# Nanobody design against an Aquimarina GLPGLI family protein

The target was a GLPGLI family protein from Aquimarina, possibly a single domain of it: MKHYKILLLLCLSFLSTSFNSSHPIKLTSSLIEHNAKTNTFVMECRLFIDDFTFSINDTFTKNINLSNLSKTDIKGIESYFARYYKVSINDEYFPFKYKSSEVMEKQNVISIKFYRDIPKIEEGDQICIENTLFFEEFGFLQSNRITLRLPPFIEENYFDITSFDEPISLNL

The starting nanobody, numbered sequentially along its chain: QVQLVESGGGLVQPGRSLRLSCAASGYTIGRKVNAWYRQAPGKQRELVASITYDGIISYADSVKGRFTISRDNGKNTVYLQMNSLKPEDTAVYYCNVGGRNYWGQGTQVTVSS

Computed backbone of the complex, before any changes:
Amino acid sequence: MKHYKILLLLCLSFLSTSFNSSHPIKLTSSLIEHNAKTNTFVMECRLFIDDFTFSINDTFTKNINLSNLSKTDIKGIESYFARYYKVSINDEYFPFKYKSSEVMEKQNVISIKFYRDIPKIEEGDQICIENTLFFEEFGFLQSNRITLRLPPFIEENYFDITSFDEPISLNL
Amino acid sequence: QVQLVESGGGLVQPGRSLRLSCAASGYTIGRKVNAWYRQAPGKQRELVASITYDGIISYADSVKGRFTISRDNGKNTVYLQMNSLKPEDTAVYYCNVGGRNYWGQGTQVTVSS
């Protein structure tokens, strides 16, 4: 969490300062973590507000207000992530449920937290993560950075996924 | 149903220009990334130019300074202006929308004396 938040903020600050230096970076950042004590997956995803608002208002929401989400907006967010952020265990996909969000206006970032109660993960399980956020908007320029924590099998792994990469596939 | 129709290809002499067009229907091109790819005989398809929904443009090194991607959202059309054409630009040129989602059928460009 500490390095993930620091790296996200540094990337956003670097994007802000490099706005004057000519090479824009298109990023999302997310953390997927399993808590074996509660058998809960959590996912936190950070996205640029303008890109996310533009993308989701196409077919999932209408004029979303990120500072005051309606029940319909929350359902749209869940459907949006079910399409663009797919996680499976042994080829069974599970959609995340919306938990909370925070708008960080100065950074032009929204952080969205999700959860799902999943039974324990076990040795031999196959985990697949397909994060295609903003590939339709930015193509190969988009980088989706993922931190994965699945103790005791994976303490912490980092991935940088572009439109040319295959989904993440792991055997525990 | 989404359709992408490329036009403007043909046979030209080296040093001349062509303008390719990709007219889209059933899809709003200004909301997604638009790209031109090309495939020469015996080679893999390669990116030539792209423009993101918010206007960021990228070019392959081999075409920088000679080719220009643009779009007209009112006509739902993407363009590739190809100046100073060379024999190595000979290929089928494909329009792409949404990164991996939609492809045209291609238009042949042949640069030959």
């Amino acid at each position: 969490m500490k390095h993930y938040k620091i790296l996200l903020l540094l990337c956003l600050s670097f994007l802000s300062t490099s706005f004057n230096s000519s090479h824009p970076i298109k990023l999302t950042s997310s953390l997927i973590e399993h808590n074996a004590k509660t058998n809960t997956f959590v996912m936190e995803c950070r996205l640029f507000i303008d890109d996310f608002t533009f993308s989701i208002n196409d077919t999932f929401t209408k004029n979303i207000n990120l500072s005051n989400l309606s029940k319909t907006d929350i359902k749209g967010i869940e459907s949006y992530f079910a399409r663009y952020y797919k996680v499976s265990i042994n080829d069974e996909y599970f959609p995340f449920k919306y938990k909370s969000s925070e708008v960080m206006e100065k950074q032009n970032v929204i952080s969205i937290k999700f959860y799902r109660d999943i039974p324990k993960i076990e040795e031999g399980d196959q985990i697949c993560i397909e994060n295609t956020l903003f590939f339709e908007e930015f193509g190969f320029l988009q980088s989706n950075r993922i931190t994965l924590r699945l103790p005791p099998f994976i303490e912490e792994n980092y991935f940088d996924i572009t439109s040319f990469d295959e989904p993440i596939s792991l055997n525990l | 149903q989404v359709q992408l129709v490329e036009s403007g290809g043909g046979l030209v002499q080296p040093g001349r220009s062509l303008r390719l067009s990709c007219a889209a229907s059933g899809y709003t091109i200004g909301r997604k990334v638009n790209a031109w790819y090309r495939q020469a005989p015996g080679k893999q398809r390669e990116l030539v130019a792209s423009i993101t929904y918010d206007g960021i443009i990228s070019y392959a090194d081999s075409v920088k300074g000679r080719f220009t991607i643009s779009r007209d959202n009112g006509k739902n059309t993407v363009y590739l202006q190809m100046n100073s054409l060379k024999p190595e630009d000979t290929a089928v040129y494909y329009c792409n929308v949404g990164g991996r989602n939609y492809w045209g059928q291609g238009t042949q460009v042949t640069v030959s004396s």

All structures and binding effects here were computed rather than measured, and the predictions may be mistaken.

## The CDR loops at the target surface

The first variant was R31Y+K32R, in the binder's CDR1. R31 lay against target F54, hydrogen-bonded to its backbone and formed a salt bridge with target D58, while K32 paired with the target's D58, E136 and E137. The variant was a poorer predicted binder. Y31 kept only the F54 packing, and R32 no longer reached E137. Weaker pairing with this acidic patch probably mattered, though either replacement could have been responsible.

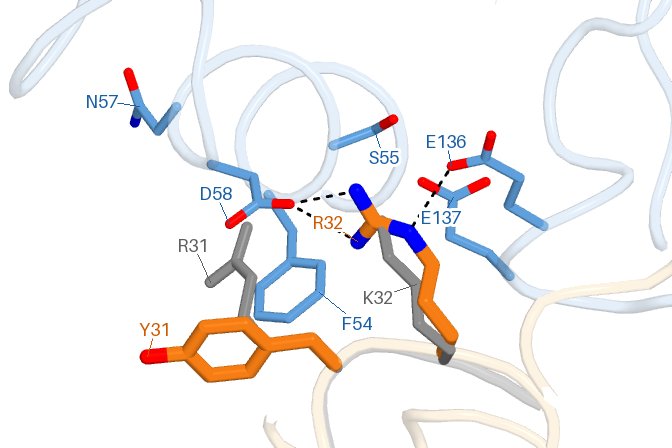
R31Y+K32R near target F54, D58, E136 and E137, with old side chains gray, new ones orange and target residues blue. Dashes in these pictures mark polar contacts in a single prediction; the text follows the consensus of the predictions, so the two can differ.

T52N replaced a CDR2 threonine that rested against target F138. Predicted binding was far weaker, and the binder could not be placed reliably. With no dependable contacts to inspect, one can only guess that the more polar asparagine suited the aromatic ring poorly.

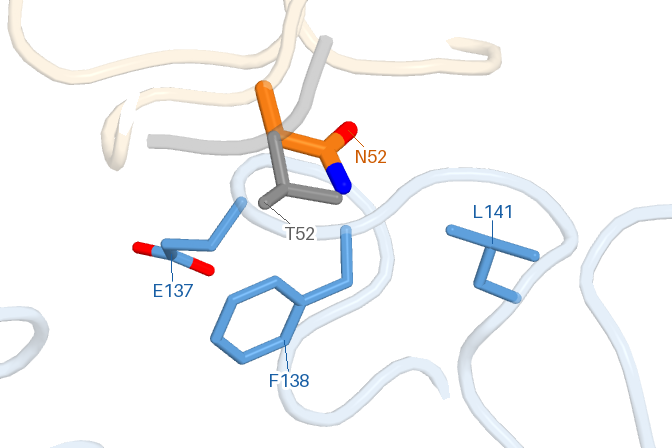
T52N beside target E137, F138 and L141.

In CDR3, R100L changed an arginine that only grazed target T132, F135 and S163. Predicted binding was essentially unchanged. L100 made no lasting contact, and the arginine had apparently contributed little at this stage.

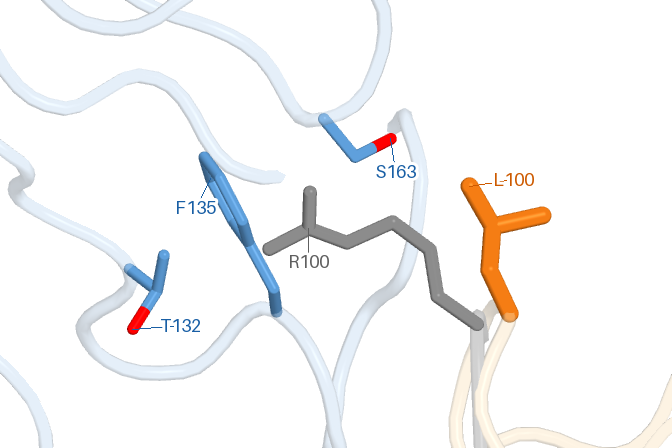
R100L near target T132, F135 and S163.

Y53A removed a CDR2 ring that hydrogen-bonded to target D51 and touched target F54, E137 and F138. This was predicted to stabilize the complex, and it became the running best. A53 gave up D51 and F138 but kept the other packing and a backbone hydrogen bond with E137. Lost contacts do not explain a gain; perhaps the smaller residue let the loop settle more comfortably.

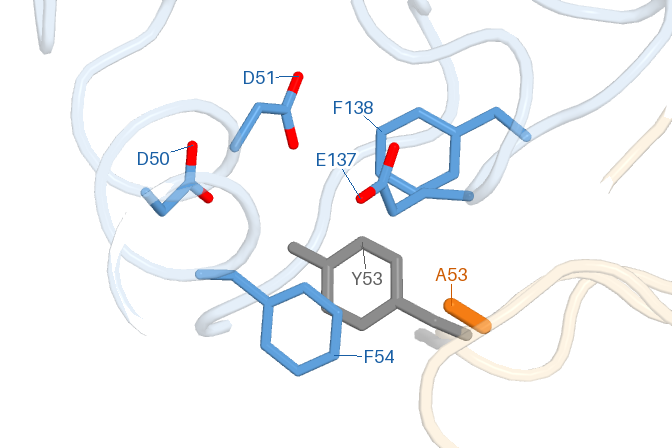
Y53A with target D51, F54, E137 and F138.

## Around target residues 135 to 140

Next came V33Y+S58Y. Binder V33, in CDR1, made backbone hydrogen bonds with target E136 and E137 and lay along E137, F138 and G139; binder S58, in CDR2, touched target F140. The pair was predicted to bind better and joined Y53A in the running best. Y33 kept the backbone bonds and extended to F140, which Y58 also met. Aromatic packing around that phenylalanine plausibly helped, although the credit could not be divided.

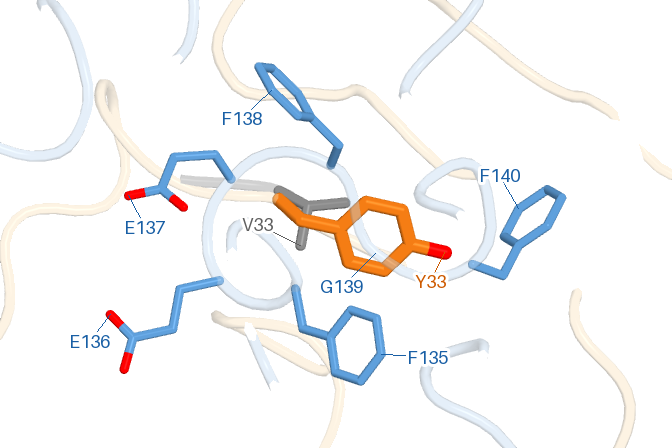
V33Y along target E136, E137, F138, G139 and F140.

G98I added a branched side chain to a CDR3 glycine that brushed target F135 and E136. It was predicted to destabilize the complex. I98 only skimmed E136, while binder N101 lost its hydrogen bond to that residue and binder R100 lost a salt bridge it had by then formed with target E130. The added bulk probably displaced the loop.

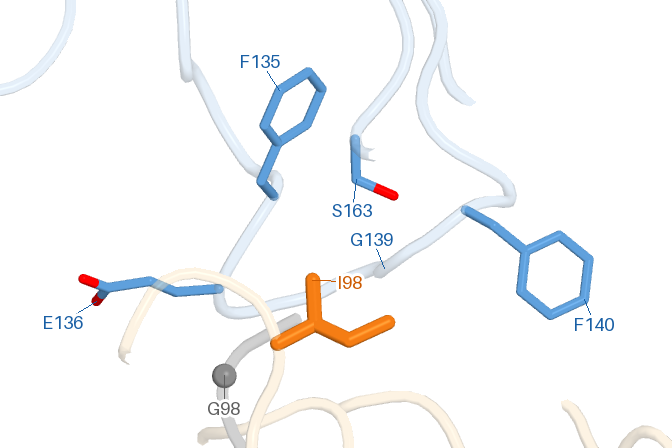
G98I near target F135 and E136.

T28D+A53H combined a CDR1 position that had no consistent target contact with the alanine lying against target F54 and E137. Predicted binding was weaker. D28 stayed unengaged, H53 regained F138, and binder R100 lost a hydrogen bond to the backbone of target D165. As with tyrosine, a ring at 53 may have been too large, but the added negative charge could also have hurt.

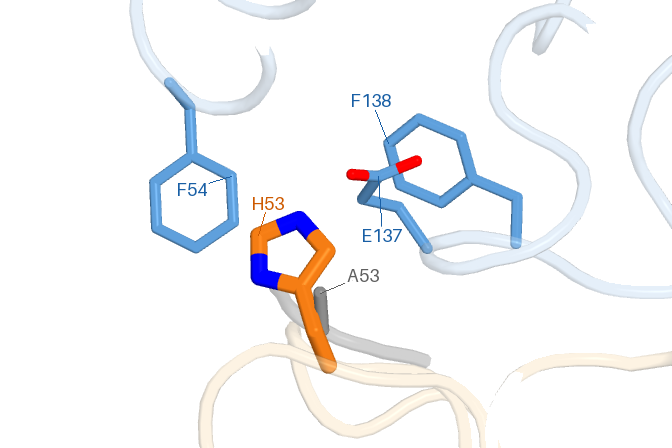
A53H beside target F54, E137 and F138.

G98R returned to the glycine at the edge of target F135 and E136. The result was a much poorer predicted binder. R98 leaned against E136 without forming a salt bridge, and binder N101 again lost its hydrogen bond there. Even a complementary charge seemed unable to offset the loss of glycine's small size and flexibility.

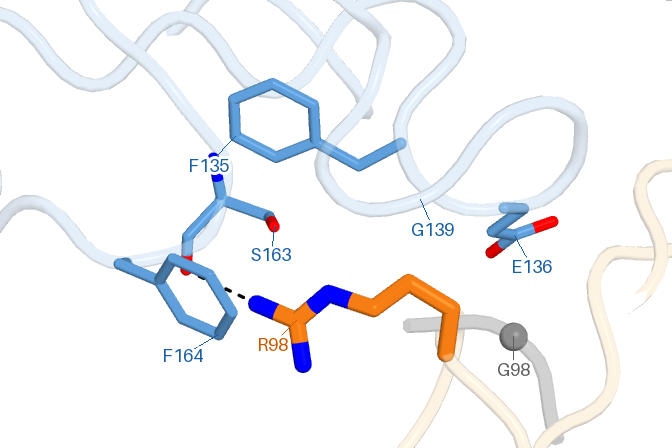
G98R near target F135, E136 and G139.

Y33F removed the hydroxyl from the binder tyrosine spanning target E137 through F140. Predicted binding stayed about level, so Y33 was retained. F33 covered the same residues and kept the backbone bond to E136, though not the one to E137. The ring seemed to matter more than its hydroxyl.

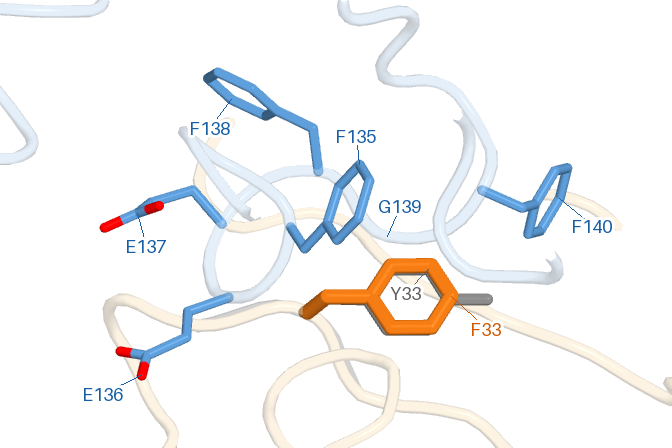
Y33F along target E136 through F140.

## Charged and aromatic contacts

R31E+N101R changed the binder arginine that gripped target F54 and D58, along with the CDR3 asparagine bonded to target E136. The variant was predicted to bind worse. E31 retained only the F54 packing. R101 gained a salt bridge with E136 but sat close to the target's positive R83. Each replacement put like charges in the same neighborhood, so either could have contributed.

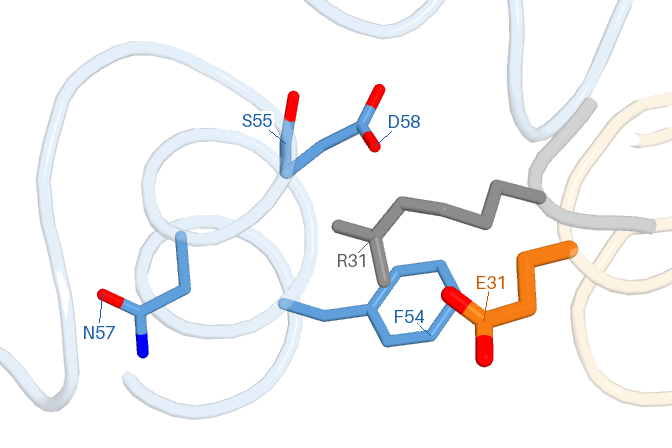
R31E near target F54 and D58.

Y58W enlarged the binder ring resting on target F140. Predicted binding hardly moved, and the tyrosine stayed. W58 met the same phenylalanine, suggesting that a bigger ring had little to add. The salt bridge between binder R100 and target E130 disappeared at no evident cost.

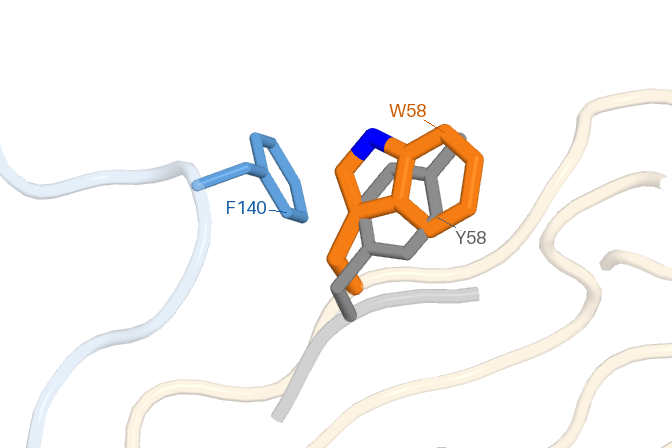
Y58W against target F140.

D54A+Y58F altered CDR2, where binder D54 paired with target K26 and touched target F138, and binder Y58 met target F140. This was predicted to destabilize the complex severely. A54 lost the salt bridge and scarcely reached F138, while F58 had no persistent contact. The missing charge pair was a likely cause, but it was not tested alone.

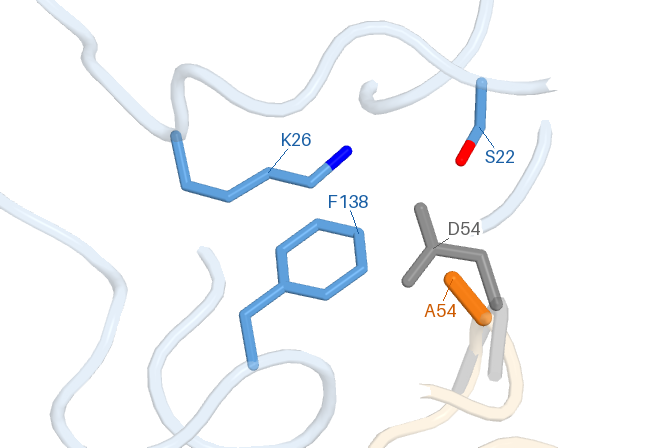
D54A near target K26 and F138.

Y33I+R100I replaced the binder ring covering target E137 through F140 and the arginine that now engaged target E130, S163 and the D165 backbone. Predicted binding was much weaker. I33 kept its backbone bonds but lost F138 and F140, I100 fell out of contact, and binder N101 lost its bond to E136. Both sites apparently loosened, leaving the blame unresolved.

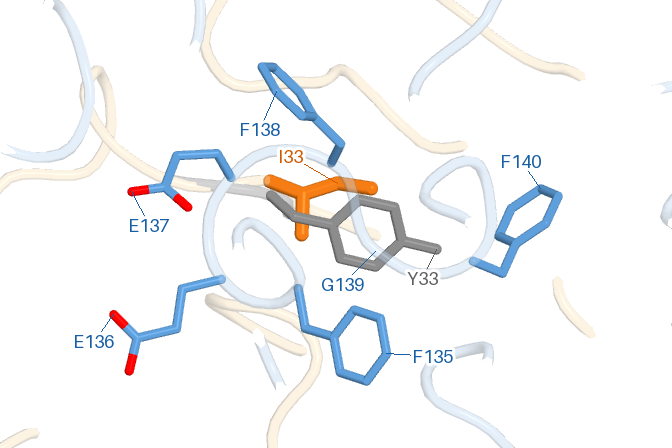
Y33I along target E136 through F140.

## CDR3 and CDR1 side chains

G99A+N101S changed a CDR3 glycine that just reached target F135 and the asparagine bonded to target E136. This was a better predicted binder, and both replacements entered the running best. A99 settled against F135, and S101 preserved the E136 hydrogen bond. The new methyl group may have filled a small nonpolar gap, though the serine could have helped too.

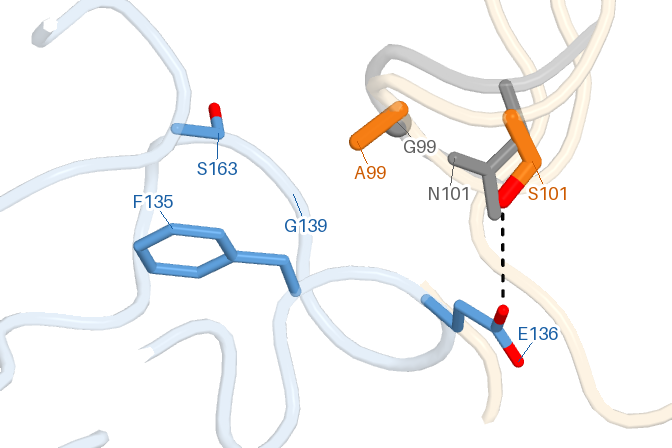
G99A+N101S beside target F135 and E136.

Y33L+G98Q exchanged the binder tyrosine lying across target E137 through F140 and the glycine bordering target F135 and E136. The variant was predicted to bind far worse. L33 held only its backbone bond to E136, and Q98 found no stable partner. Binder A99, R100 and S101 lost contacts with target F135, S163 and E136, respectively. Losing the ring and crowding CDR3 probably both contributed.

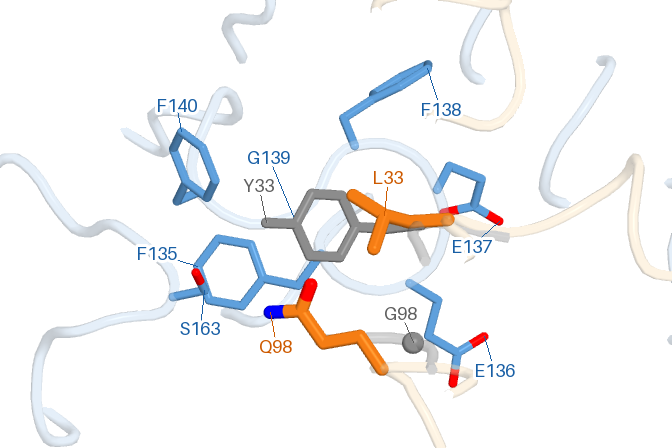
Y33L+G98Q near target F135 through F140 and S163.

In Y27I+R31K, both in CDR1, the outgoing tyrosine had only glancing contact with target E136, while the arginine held target F54 and D58. Predicted binding was comparable, and neither replacement was carried forward. I27 lay clear of the target. K31 lost the hydrogen bond to the F54 backbone but kept the packing and the D58 salt bridge, suggesting that positive charge was the main requirement.

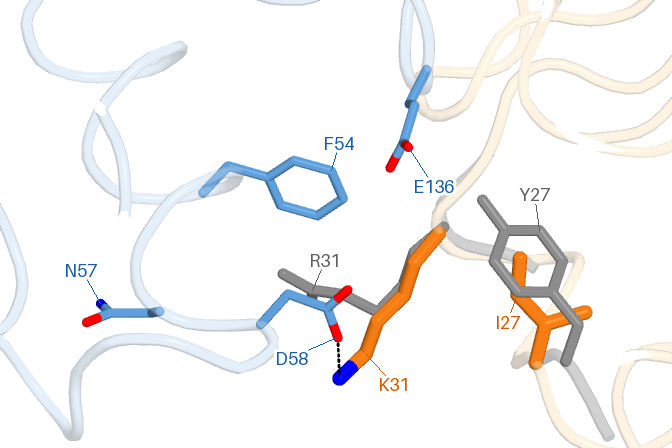
Y27I+R31K near target F54, D58 and E136.

R100F replaced the binder arginine, which at this point paired with target E130 and lay against target F135 and S163. It was predicted to destabilize the complex. F100 touched S163 and F164 but lost E130 and F135. The arginine may have gained value since the neutral leucine replacement, or the rigid ring may have fitted poorly. The salt bridge alone was an incomplete explanation, since it had vanished harmlessly with Y58W.

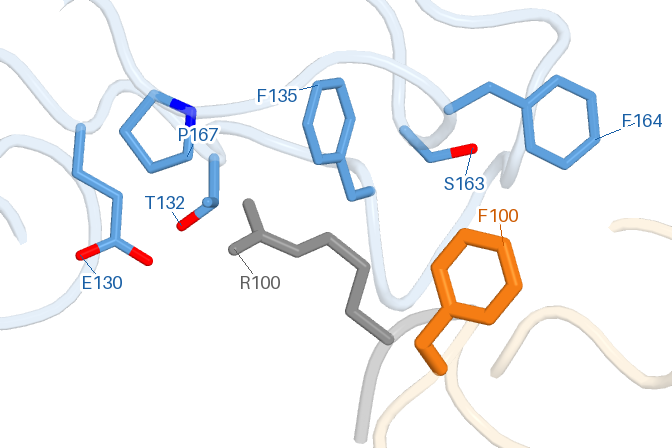
R100F among target E130, F135, S163 and F164.

R31F+Y33L changed the CDR1 residues that engaged target F54 and D58 on one side and E136 through F140 on the other. Predicted binding was far weaker. F31 kept only the F54 packing, and L33 only G139 and the E136 backbone bond. A new hydrogen bond from binder R100 to the backbone of target S163 apparently could not make up for the missing charge and aromatic coverage.

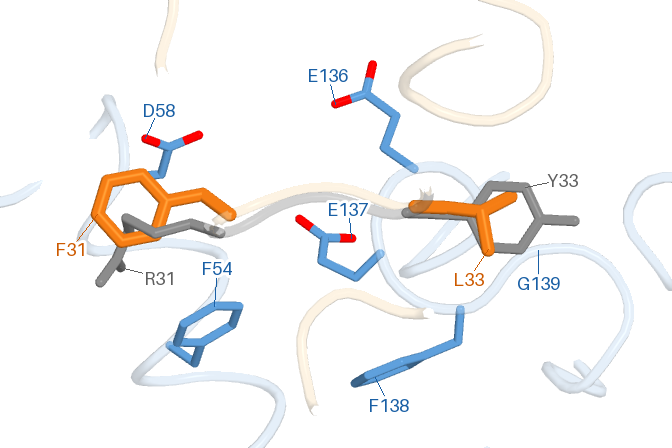
R31F+Y33L near target F54, D58 and E136 through G139, with the old binder laid onto the new pose.

## The interface as a whole

The overall best design carried V33Y+Y53A+S58Y+G99A+N101S. It was a far better predicted binder than the starting nanobody, with a confidently modelled interface.

Its sequence: QVQLVESGGGLVQPGRSLRLSCAASGYTIGRKYNAWYRQAPGKQRELVASITADGIIYYADSVKGRFTISRDNGKNTVYLQMNSLKPEDTAVYYCNVGARSYWGQGTQVTVSS

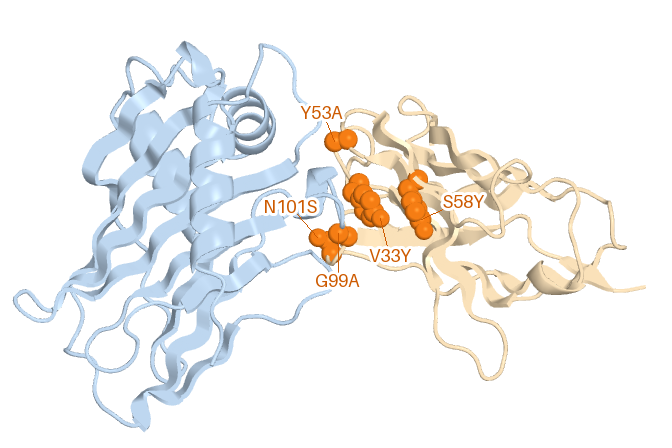
The final complex, with the target pale blue, the binder pale orange and side chains that differ from the start as orange spheres.

The predictions favored a binder that followed the target's F135 to F140 stretch, with backbone hydrogen bonds from binder positions 33 and 53. Packing there was best served by tyrosine or phenylalanine at binder 33, tyrosine or tryptophan at 58, threonine at 52 and alanine at 53. Binder L47 and I56 added contacts with target F140 and L141 but were never varied.

Around that core, the predictions favored complementary charges: arginine or lysine at binder 31 for target D58, lysine at 32 for target D58, E136 and E137, and aspartate at 54 for target K26. In CDR3 they favored compact G98, A99 and S101 near target F135 and E136, with R100 reaching toward target E130.

The clearest things to avoid, on these predictions, were bulk at binder 98, asparagine at 52, tyrosine at 53 and phenylalanine at 100. Losing the charge at 31 or 54, or the ring at 33, also accompanied weaker predicted binding, though always alongside another replacement.